# Shaping a minibinder for precorrin-2 dehydrogenase

The target is precorrin-2 dehydrogenase, an enzyme of siroheme biosynthesis. Its site combines a beta strand, open to backbone pairing, with neighbouring helices that carry both hydrophobic and charged side chains.

Target sequence, possibly a single domain: MLIVDLHLKGNLVIVIGSGNEGMKKVNSLLTQDCKILVISNKSNSQIERYVKQGKIQFKKTKLNDASFLLKYKPYLVMATTSDRTLNRKIVEKARRMKSYAYASDDPEVSDFAHPSVINIADTVQVAVSTGGSSPAMARKIRLKVESFLKKNISSEDIYQIKLQKFARFEAKQVLSTQLDRKKFLYSVMNDKHVKELLKEEKYKMTQTRVKKMLKEWS

Starting binder, 65 residues: ENDVEILIRFLDGSAILLYSKGETLEVEAYNSDFMSDKFIEDWAELVRDLAGLKSINISRYDVDN

Predicted structure:
Amino acid sequence: MLIVDLHLKGNLVIVIGSGNEGMKKVNSLLTQDCKILVISNKSNSQIERYVKQGKIQFKKTKLNDASFLLKYKPYLVMATTSDRTLNRKIVEKARRMKSYAYASDDPEVSDFAHPSVINIADTVQVAVSTGGSSPAMARKIRLKVESFLKKNISSEDIYQIKLQKFARFEAKQVLSTQLDRKKFLYSVMNDKHVKELLKEEKYKMTQTRVKKMLKEWS
Amino acid sequence: ENDVEILIRFLDGSAILLYSKGETLEVEAYNSDFMSDKFIEDWAELVRDLAGLKSINISRYDVDN
């Protein structure tokens, strides 16, 4: 089974329902840099906190059909209500409107299985699927992978990944070819001064060093 | 029989996809020049062992992102 890579960044995701399944989906989505709208007839303390923090939007209403899709035009809709008939209407309508759709009560009508996701310092994300053959095996693999990651990804690694994102953005402004950018990013990875600064947790100084290296590169 | 797929995504736009194909763990590393061979191999060995597979095949790809 192939994991579908959904490009959620900057796109609207709507979660219908605010029960246990709905809130699990919201919490998973908070790591994806997407716009989140929750639609439900009930609120809860988590939703109120997230709205105050500006992390989600909430619309308190009772939905009887899928007509909201005409108004909002989401990239992804997740139907998590206890009303199986409503969930199916949402999935069917979303497919016709070219939105990705998921129904928590009936995975067979969904466009994709929602894999387990591990998030480490908002920098590394791991999705695990076992092709649906064993939920217990998927959980076992997830726990062992998570343990391995937490043991083997240092704060220095986290900072290096962040620095590489910064360096790639800067290099795209100045270096026109992928090959030149690749060579530059490799030189940043191997720079002894960058390595020393990362060990000292002086991230701002690593950014300054990268800018100097880029100026001397070109 | 040990049908596993793992996608690892990093903030810098690099990624590793691991999946079973027969008795081989296929490892596809995207935009991975910044990852040491040891780092990728350690991941592959962990997943191979967890999935009960016999061998590992690693391929690296550069994609414009």
């Amino acid at each position: 089974m192939l994991i579908v890579d959904l490009h959620l960044k900057g796109n609207l995701v709507i979660v219908i329902g605010s029960g246990n399944e709905g809130m699990k989906k919201v919490n998973s989505l908070l790591t994806q840099d997407c716009k989140i709208l929750v639609i439900s007839n009930k609120s809860n303390s988590q939703i109120e906190r997230y709205v105050k923090q500006g992390k989600i939007q909430f619309k308190k209403t009772k939905l009887n059909d899928a007509s909201f899709l005409l108004k909002y035009k989401p990239y992804l809709v997740m139907a998590t209500t206890s009303d199986r008939t409503l969930n199916r209407k949402i999935v069917e309508k979303a497919r016709r409107m070219k939105s990705y759709a998921y129904a928590s009560d009936d995975p067979e009508v969904s466009d994709f299985a929602h894999p387990s996701v591990i998030n480490i310092a908002d920098t590394v994300q791991v999705a695990v699927s076992t092709g649906g053959s064993s939920p217990a095996m998927a959980r076992k693999i997830r726990l062992k992978v998570e343990s391995f990651l937490k043991k083997n990804i240092s704060s220095e690694d986290i900072y290096q990944i962040k620095l590489q994102k910064f360096a790639r953005f800067e290099a795209k402004q100045v270096l026109s070819t992928q090959l030149d950018r690749k060579k530059f990013l490799y030189s940043v990875m191997n720079d002894k001064h960058v390595k020393e600064l990362l060990k000292e947790e002086k991230y701002k100084m690593t950014q300054t060093r990268v800018k100097k290296m880029l100026k001397e590169w070109s | 029989e040990n049908d596993v797929e793992i996608l690892i995504r990093f903030l810098d736009g690099s990624a590793i996809l691991l999946y079973s194909k027969g008795e081989t763990l296929e490892v596809e590393a995207y935009n991975s020049d910044f990852m040491s061979d040891k780092f990728i191999e350690d991941w592959a060995e962990l997943v191979r062992d967890l999935a009960g597979l016999k061998s590992i095949n690693i391929s690296r790809y550069d994609v414009d992102n």

All structures and outcomes here are computed rather than measured, and real binding may differ.

At the start, the binder's first strand pairs with target T123, Q125, A127 and S129, its first helix lies against target F148, and its loops reach the target's helices. Each mutant is ranked against the best design so far, and a swap carries forward only where stated.

## I8H

What happens when histidine replaces isoleucine in the binder's first strand?

Prediction: The mutant underperforms by a wide margin in silico. Binder I8 rests against target V126, whereas the histidine version cannot be placed reliably. A bulky, polar ring probably fits poorly beside this valine.

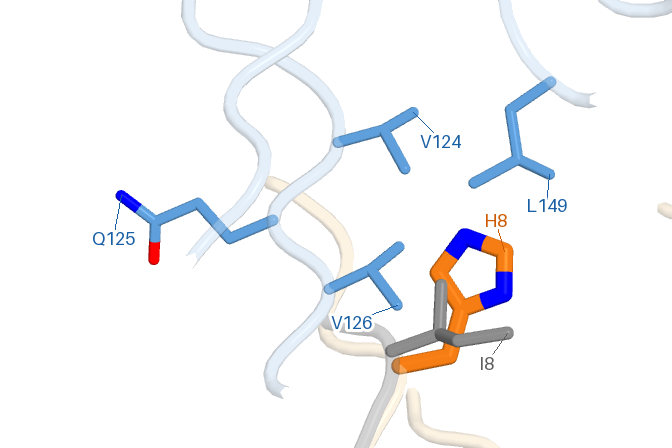
I8H, with the old side chain gray, the new one orange, and target V124, Q125, V126 and L149 blue. Only one of the repeated predictions is pictured each time, with dashes for its possible hydrogen bonds; some don't hold up in repeat predictions, and the text doesn't count them.

## L46M

Does flexible methionine suit the binder's first helix better than leucine?

Prediction: Predicted affinity is about the same. Binder M46 keeps leucine's contact with target F148 and also reaches V145, so either hydrophobic side chain seems adequate.

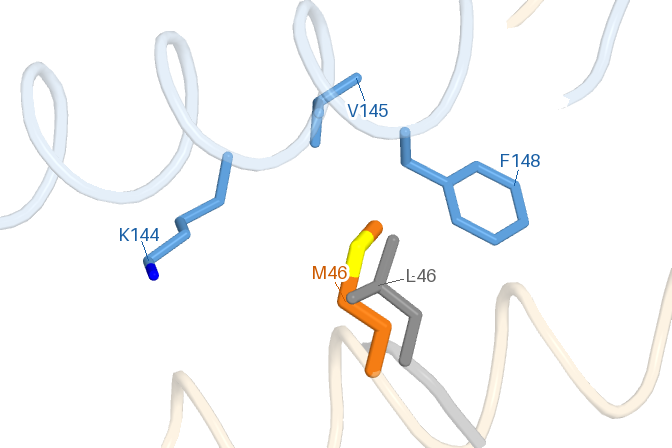
L46M beside target K144, V145 and F148.

## D62P

How does proline fare in place of aspartate in the binder's tail?

Prediction: The modelled interface deteriorates. Binder D62 forms a salt bridge with target K182, while the mutant's placement is uncertain. Lost charge or a constrained backbone could be responsible.

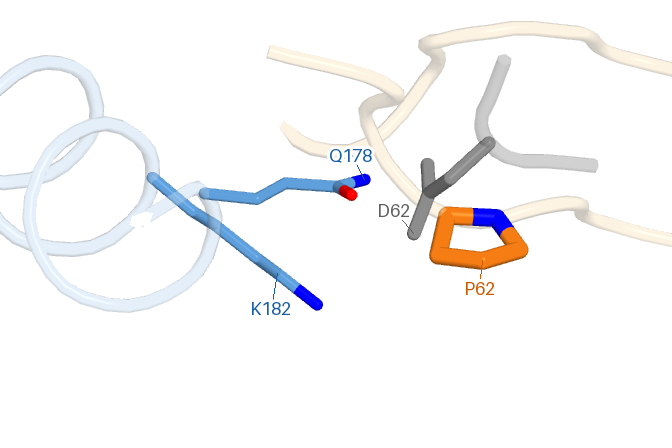
D62P with target Q178 and K182.

## F34V

What if a binder loop trades phenylalanine for the smaller valine?

Prediction: Predicted affinity increases, and F34V carries forward. Binder F34 touches target Q164, L185 and M189, while V34 meets Q160, I161 and M189. Binder D33, M35 and F39 gain contacts with target M189, D157 and F148, respectively, though binder E5 loses some contact with target L2 and I3. The smaller side chain may let its neighbours settle closer.

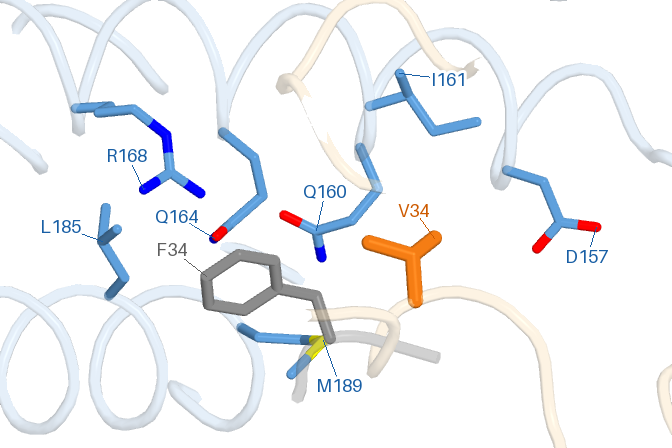
F34V among target Q160, I161, Q164, L185 and M189.

## D62L

What does leucine do in place of the tail's aspartate?

Prediction: The mutant is level with the best design so far in silico. Binder L62 gives up the salt bridge but still lies against target K182 and adds Q178. The charge therefore looks dispensable, suggesting that proline's difficulty lies in its backbone geometry.

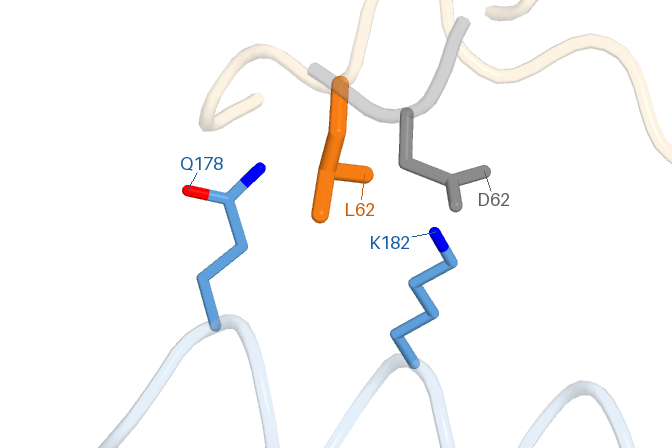
D62L near target Q178 and K182.

## L11N

How does polar asparagine compare with leucine just after the binder's first strand?

Prediction: Predicted affinity decreases sharply. Binder N11 keeps the backbone pairing and packing with target T123 and adds a hydrogen bond to the backbone of D122. However, it loses leucine's contacts with target K162 and K165, and binder V63 loses its backbone hydrogen bond to target Q178. These losses may contribute, without establishing a cause.

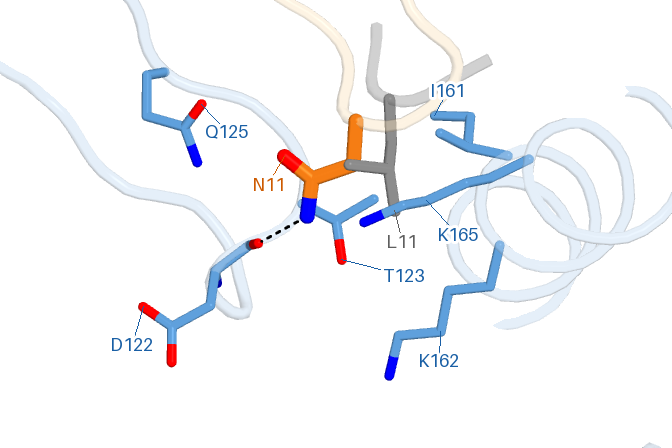
L11N with target D122, T123, K162 and K165.

## N2I

What follows when isoleucine replaces asparagine near the binder's N-terminus?

Prediction: The modelled interface improves, and N2I is kept. Binder N2 only grazes target S133, whereas I2 nestles against T130, M137 and I141. The branched hydrocarbon likely covers a hydrophobic patch that asparagine leaves unused.

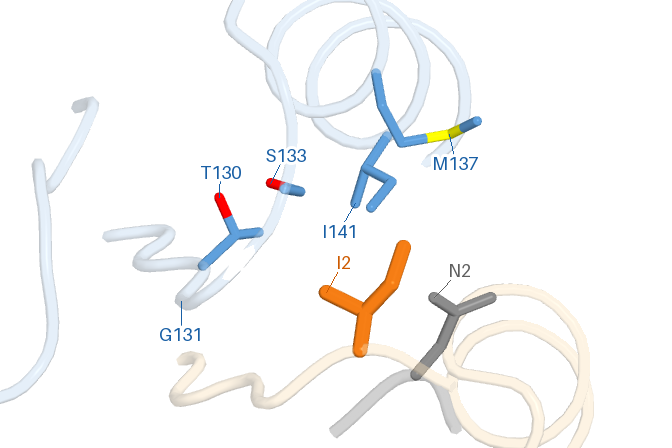
N2I beside target T130, S133, M137 and I141.

## D33I

Is aspartate or isoleucine the better fit at binder loop position 33?

Prediction: The isoleucine mutant outperforms in silico and becomes the best design so far. It exchanges a salt bridge with target K182 for packing against L185 and Y186, while retaining M189. The backbone of binder S32 gains a hydrogen bond to target Y186, and binder V34 reaches target D157 and Q164, though binder L11 loses target K162. Matching this largely hydrophobic surface appears to outweigh the charge pair.

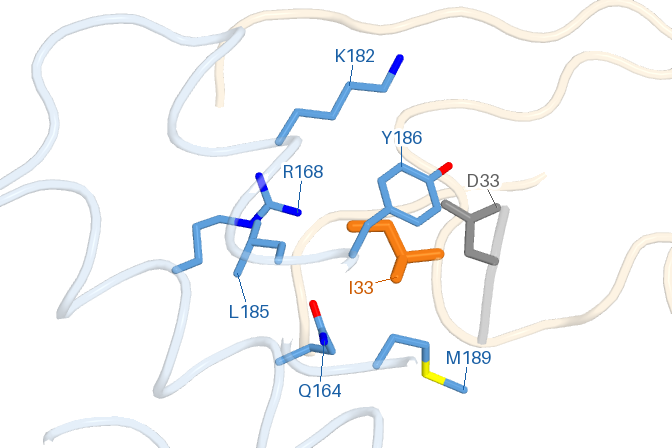
D33I with target K182, L185, Y186 and M189.

## V63Y

Does a large aromatic side chain in the binder's tail make a difference?

Prediction: Predicted affinity holds steady. Binder V63 touches target S67 and hydrogen-bonds through its backbone to Q178, while Y63 leans on target L70 instead. The trade seems roughly even.

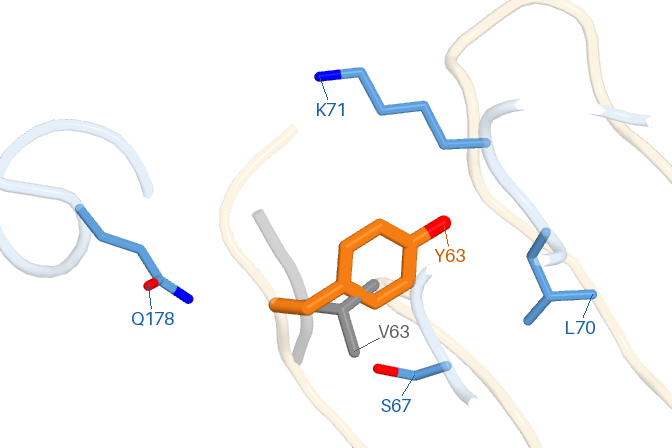
V63Y near target S67, L70 and Q178.

## R9L

What if leucine replaces arginine in the binder's first strand?

Prediction: The modelled interface fares about the same. Both residues pair with target Q125 through the backbone, an interaction that needs no side-chain charge.

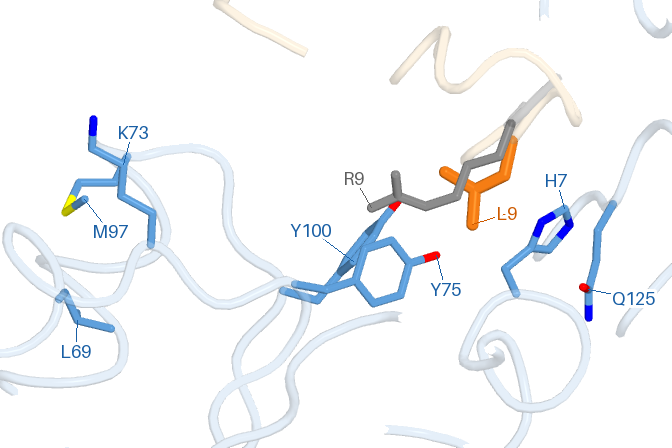
R9L with target Q125, H7 and Y100.

## I8A

How does the binder's strand respond when isoleucine shrinks to alanine?

Prediction: Predicted affinity increases, and I8A carries forward. Binder A8 still touches target V126, and binder W43 now reaches that valine too, although binder M35 loses target D157. Alanine may make room for the tryptophan, and tight space would also fit histidine's poor showing.

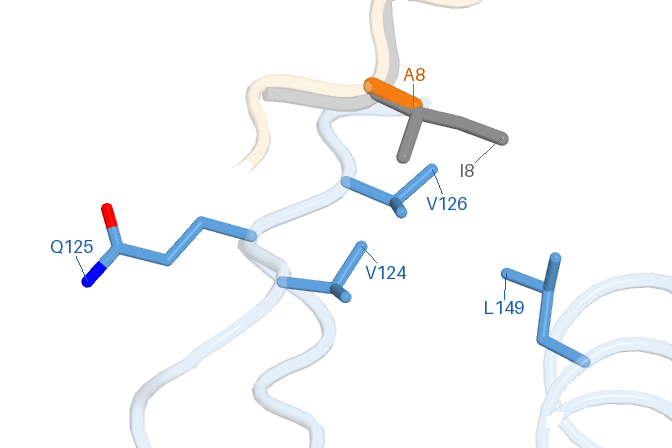
I8A beside target V124, V126 and L149.

## L11F

What does an aromatic ring do at binder loop position 11?

Prediction: The mutant roughly ties in silico. Binder F11 preserves leucine's contacts with target T123 and K165 and adds K162, without evident benefit.

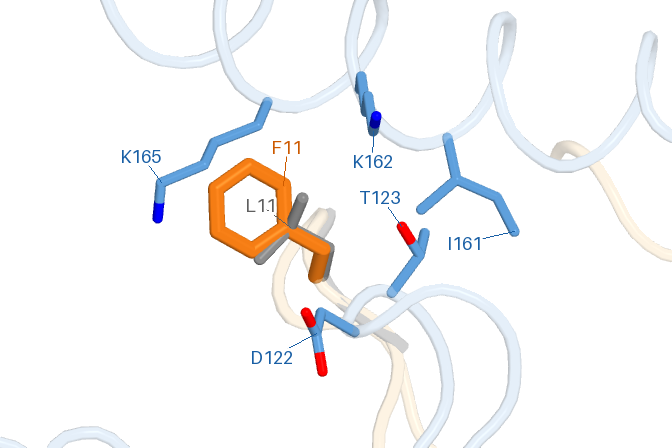
L11F among target T123, K162 and K165.

## L11D

And what about negatively charged aspartate at the same position?

Prediction: Predicted affinity is essentially unchanged. Binder D11 keeps the backbone bond and packing with target T123 but loses K165. Lost lysine packing alone therefore cannot readily explain asparagine's result. Aspartate's charge might compensate near the lysines, but no salt bridge appears, and the two swaps are made in different backgrounds.

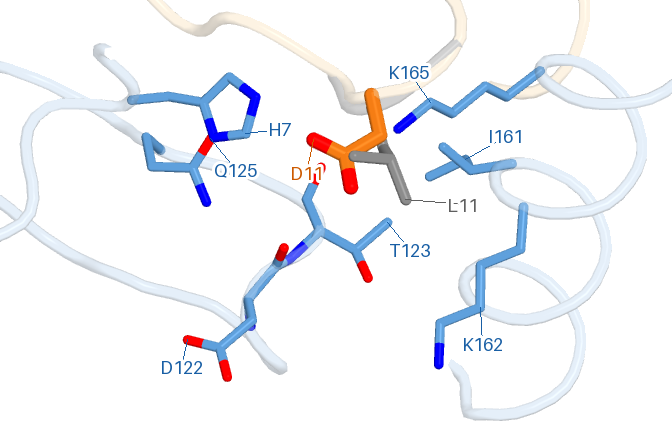
L11D with target D122, T123, K162 and K165.

## V63R

How does a positive charge fare in place of the tail's valine?

Prediction: The mutant performs comparably in silico. Binder V63 makes a backbone hydrogen bond to target Q178, which R63 merely brushes. As with tyrosine, that bond seems expendable.

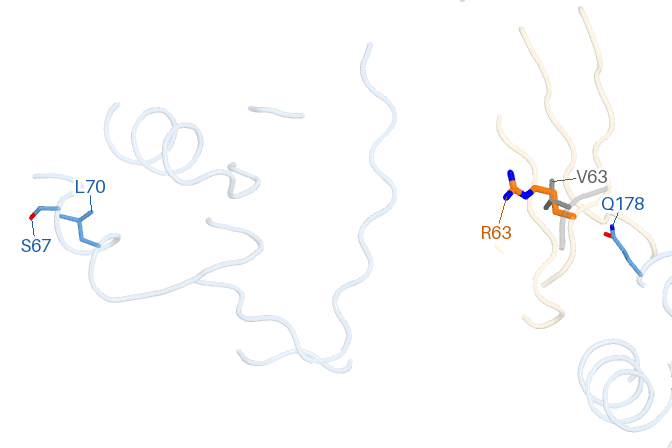
V63R near target S67, L70 and Q178.

## I6M

Does methionine's longer reach matter in the binder's first strand?

Prediction: The modelled interface neither improves nor deteriorates appreciably. Binder M6 keeps isoleucine's contact with target V128 and adds V145, while binder M35 regains target D157. Isoleucine apparently fills this spot well enough.

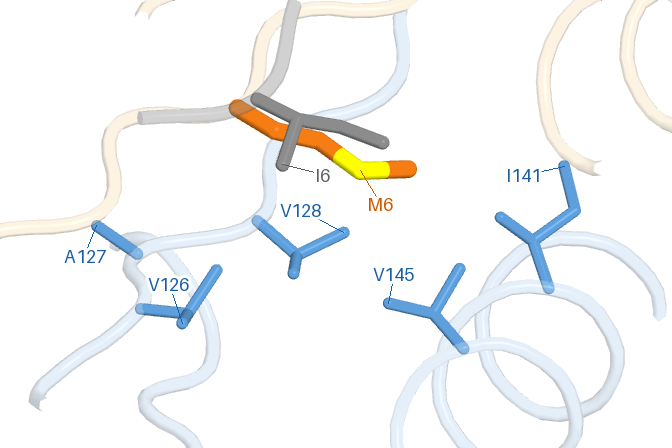
I6M beside target V128, I141 and V145.

## E5S

What happens when small, neutral serine replaces glutamate in that strand?

Prediction: Predicted affinity stays about level. Binder S5 retains the backbone pairing with target S129 and adds hydrogen bonds to K98 and the backbone of R96. These may do little more than replace bonds to water.

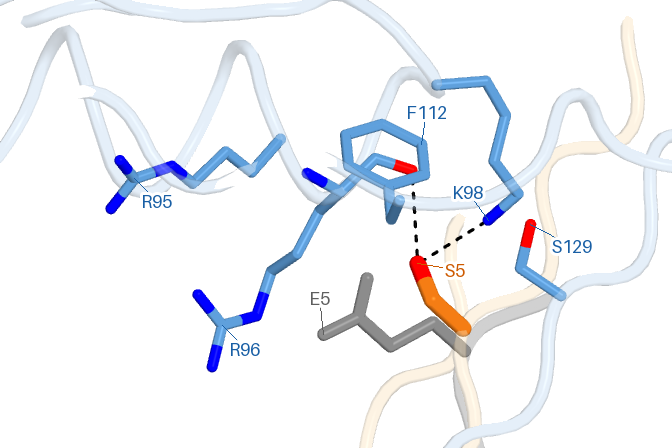
E5S with target R96, K98 and S129.

## E45R

What comes of reversing a charge on the binder's first helix?

Prediction: The mutant matches the best design so far in silico. Neither glutamate nor arginine makes lasting contact with the target, which probably explains the indifference.

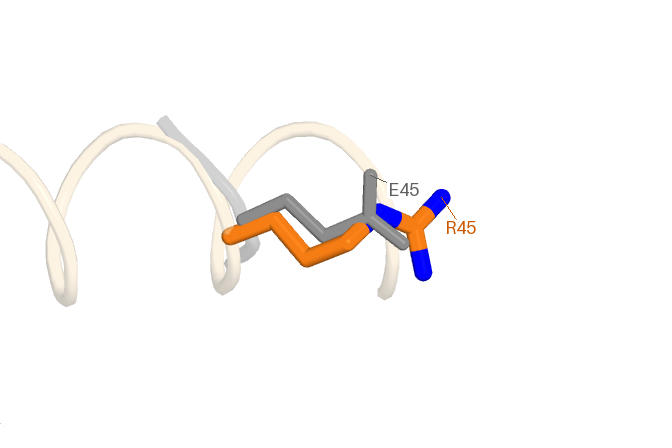
E45R, with no target residue close enough to draw.

## The resulting design

The overall best combines N2I, I8A, D33I and F34V. It far outperforms the start in silico, and its interface is predicted with confidence.

Final sequence: EIDVEILARFLDGSAILLYSKGETLEVEAYNSIVMSDKFIEDWAELVRDLAGLKSINISRYDVDN

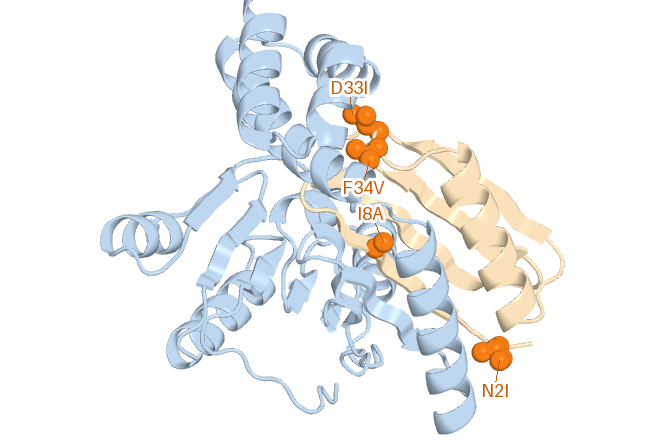
The whole final complex, with the target pale blue, the binder pale orange and the side chains that differ from the start as orange spheres.

## What this target wants from a binder

The predictions favor a paired strand flanked by hydrophobic packing. Binder positions 3, 5, 7, 9 and 11 make backbone hydrogen bonds with target G131, S129, A127, Q125 and T123, respectively. Between them, binder I6, A8 and F10 cover target V128, V126 and V124, with small alanine preferred at position 8.

Around the strand, the predictions favor branched hydrophobic residues: isoleucine at binder position 2 for target M137 and I141, isoleucine at 33 for target L185, Y186 and M189, and valine at 34 near target I161 and M189. Binder F39, W43 and L46 surround target F148, though only position 46 is varied here.

The swaps to avoid are histidine at binder position 8, asparagine at 11 and proline at 62. Positions 5, 6, 9, 45, 46 and 63 tolerate the alternatives tried, as does 11 with phenylalanine or aspartate and 62 with leucine. Extra contacts alone do not reliably raise predicted affinity, and the gains here come with nonpolar side chains that appear sized to their patch of the target.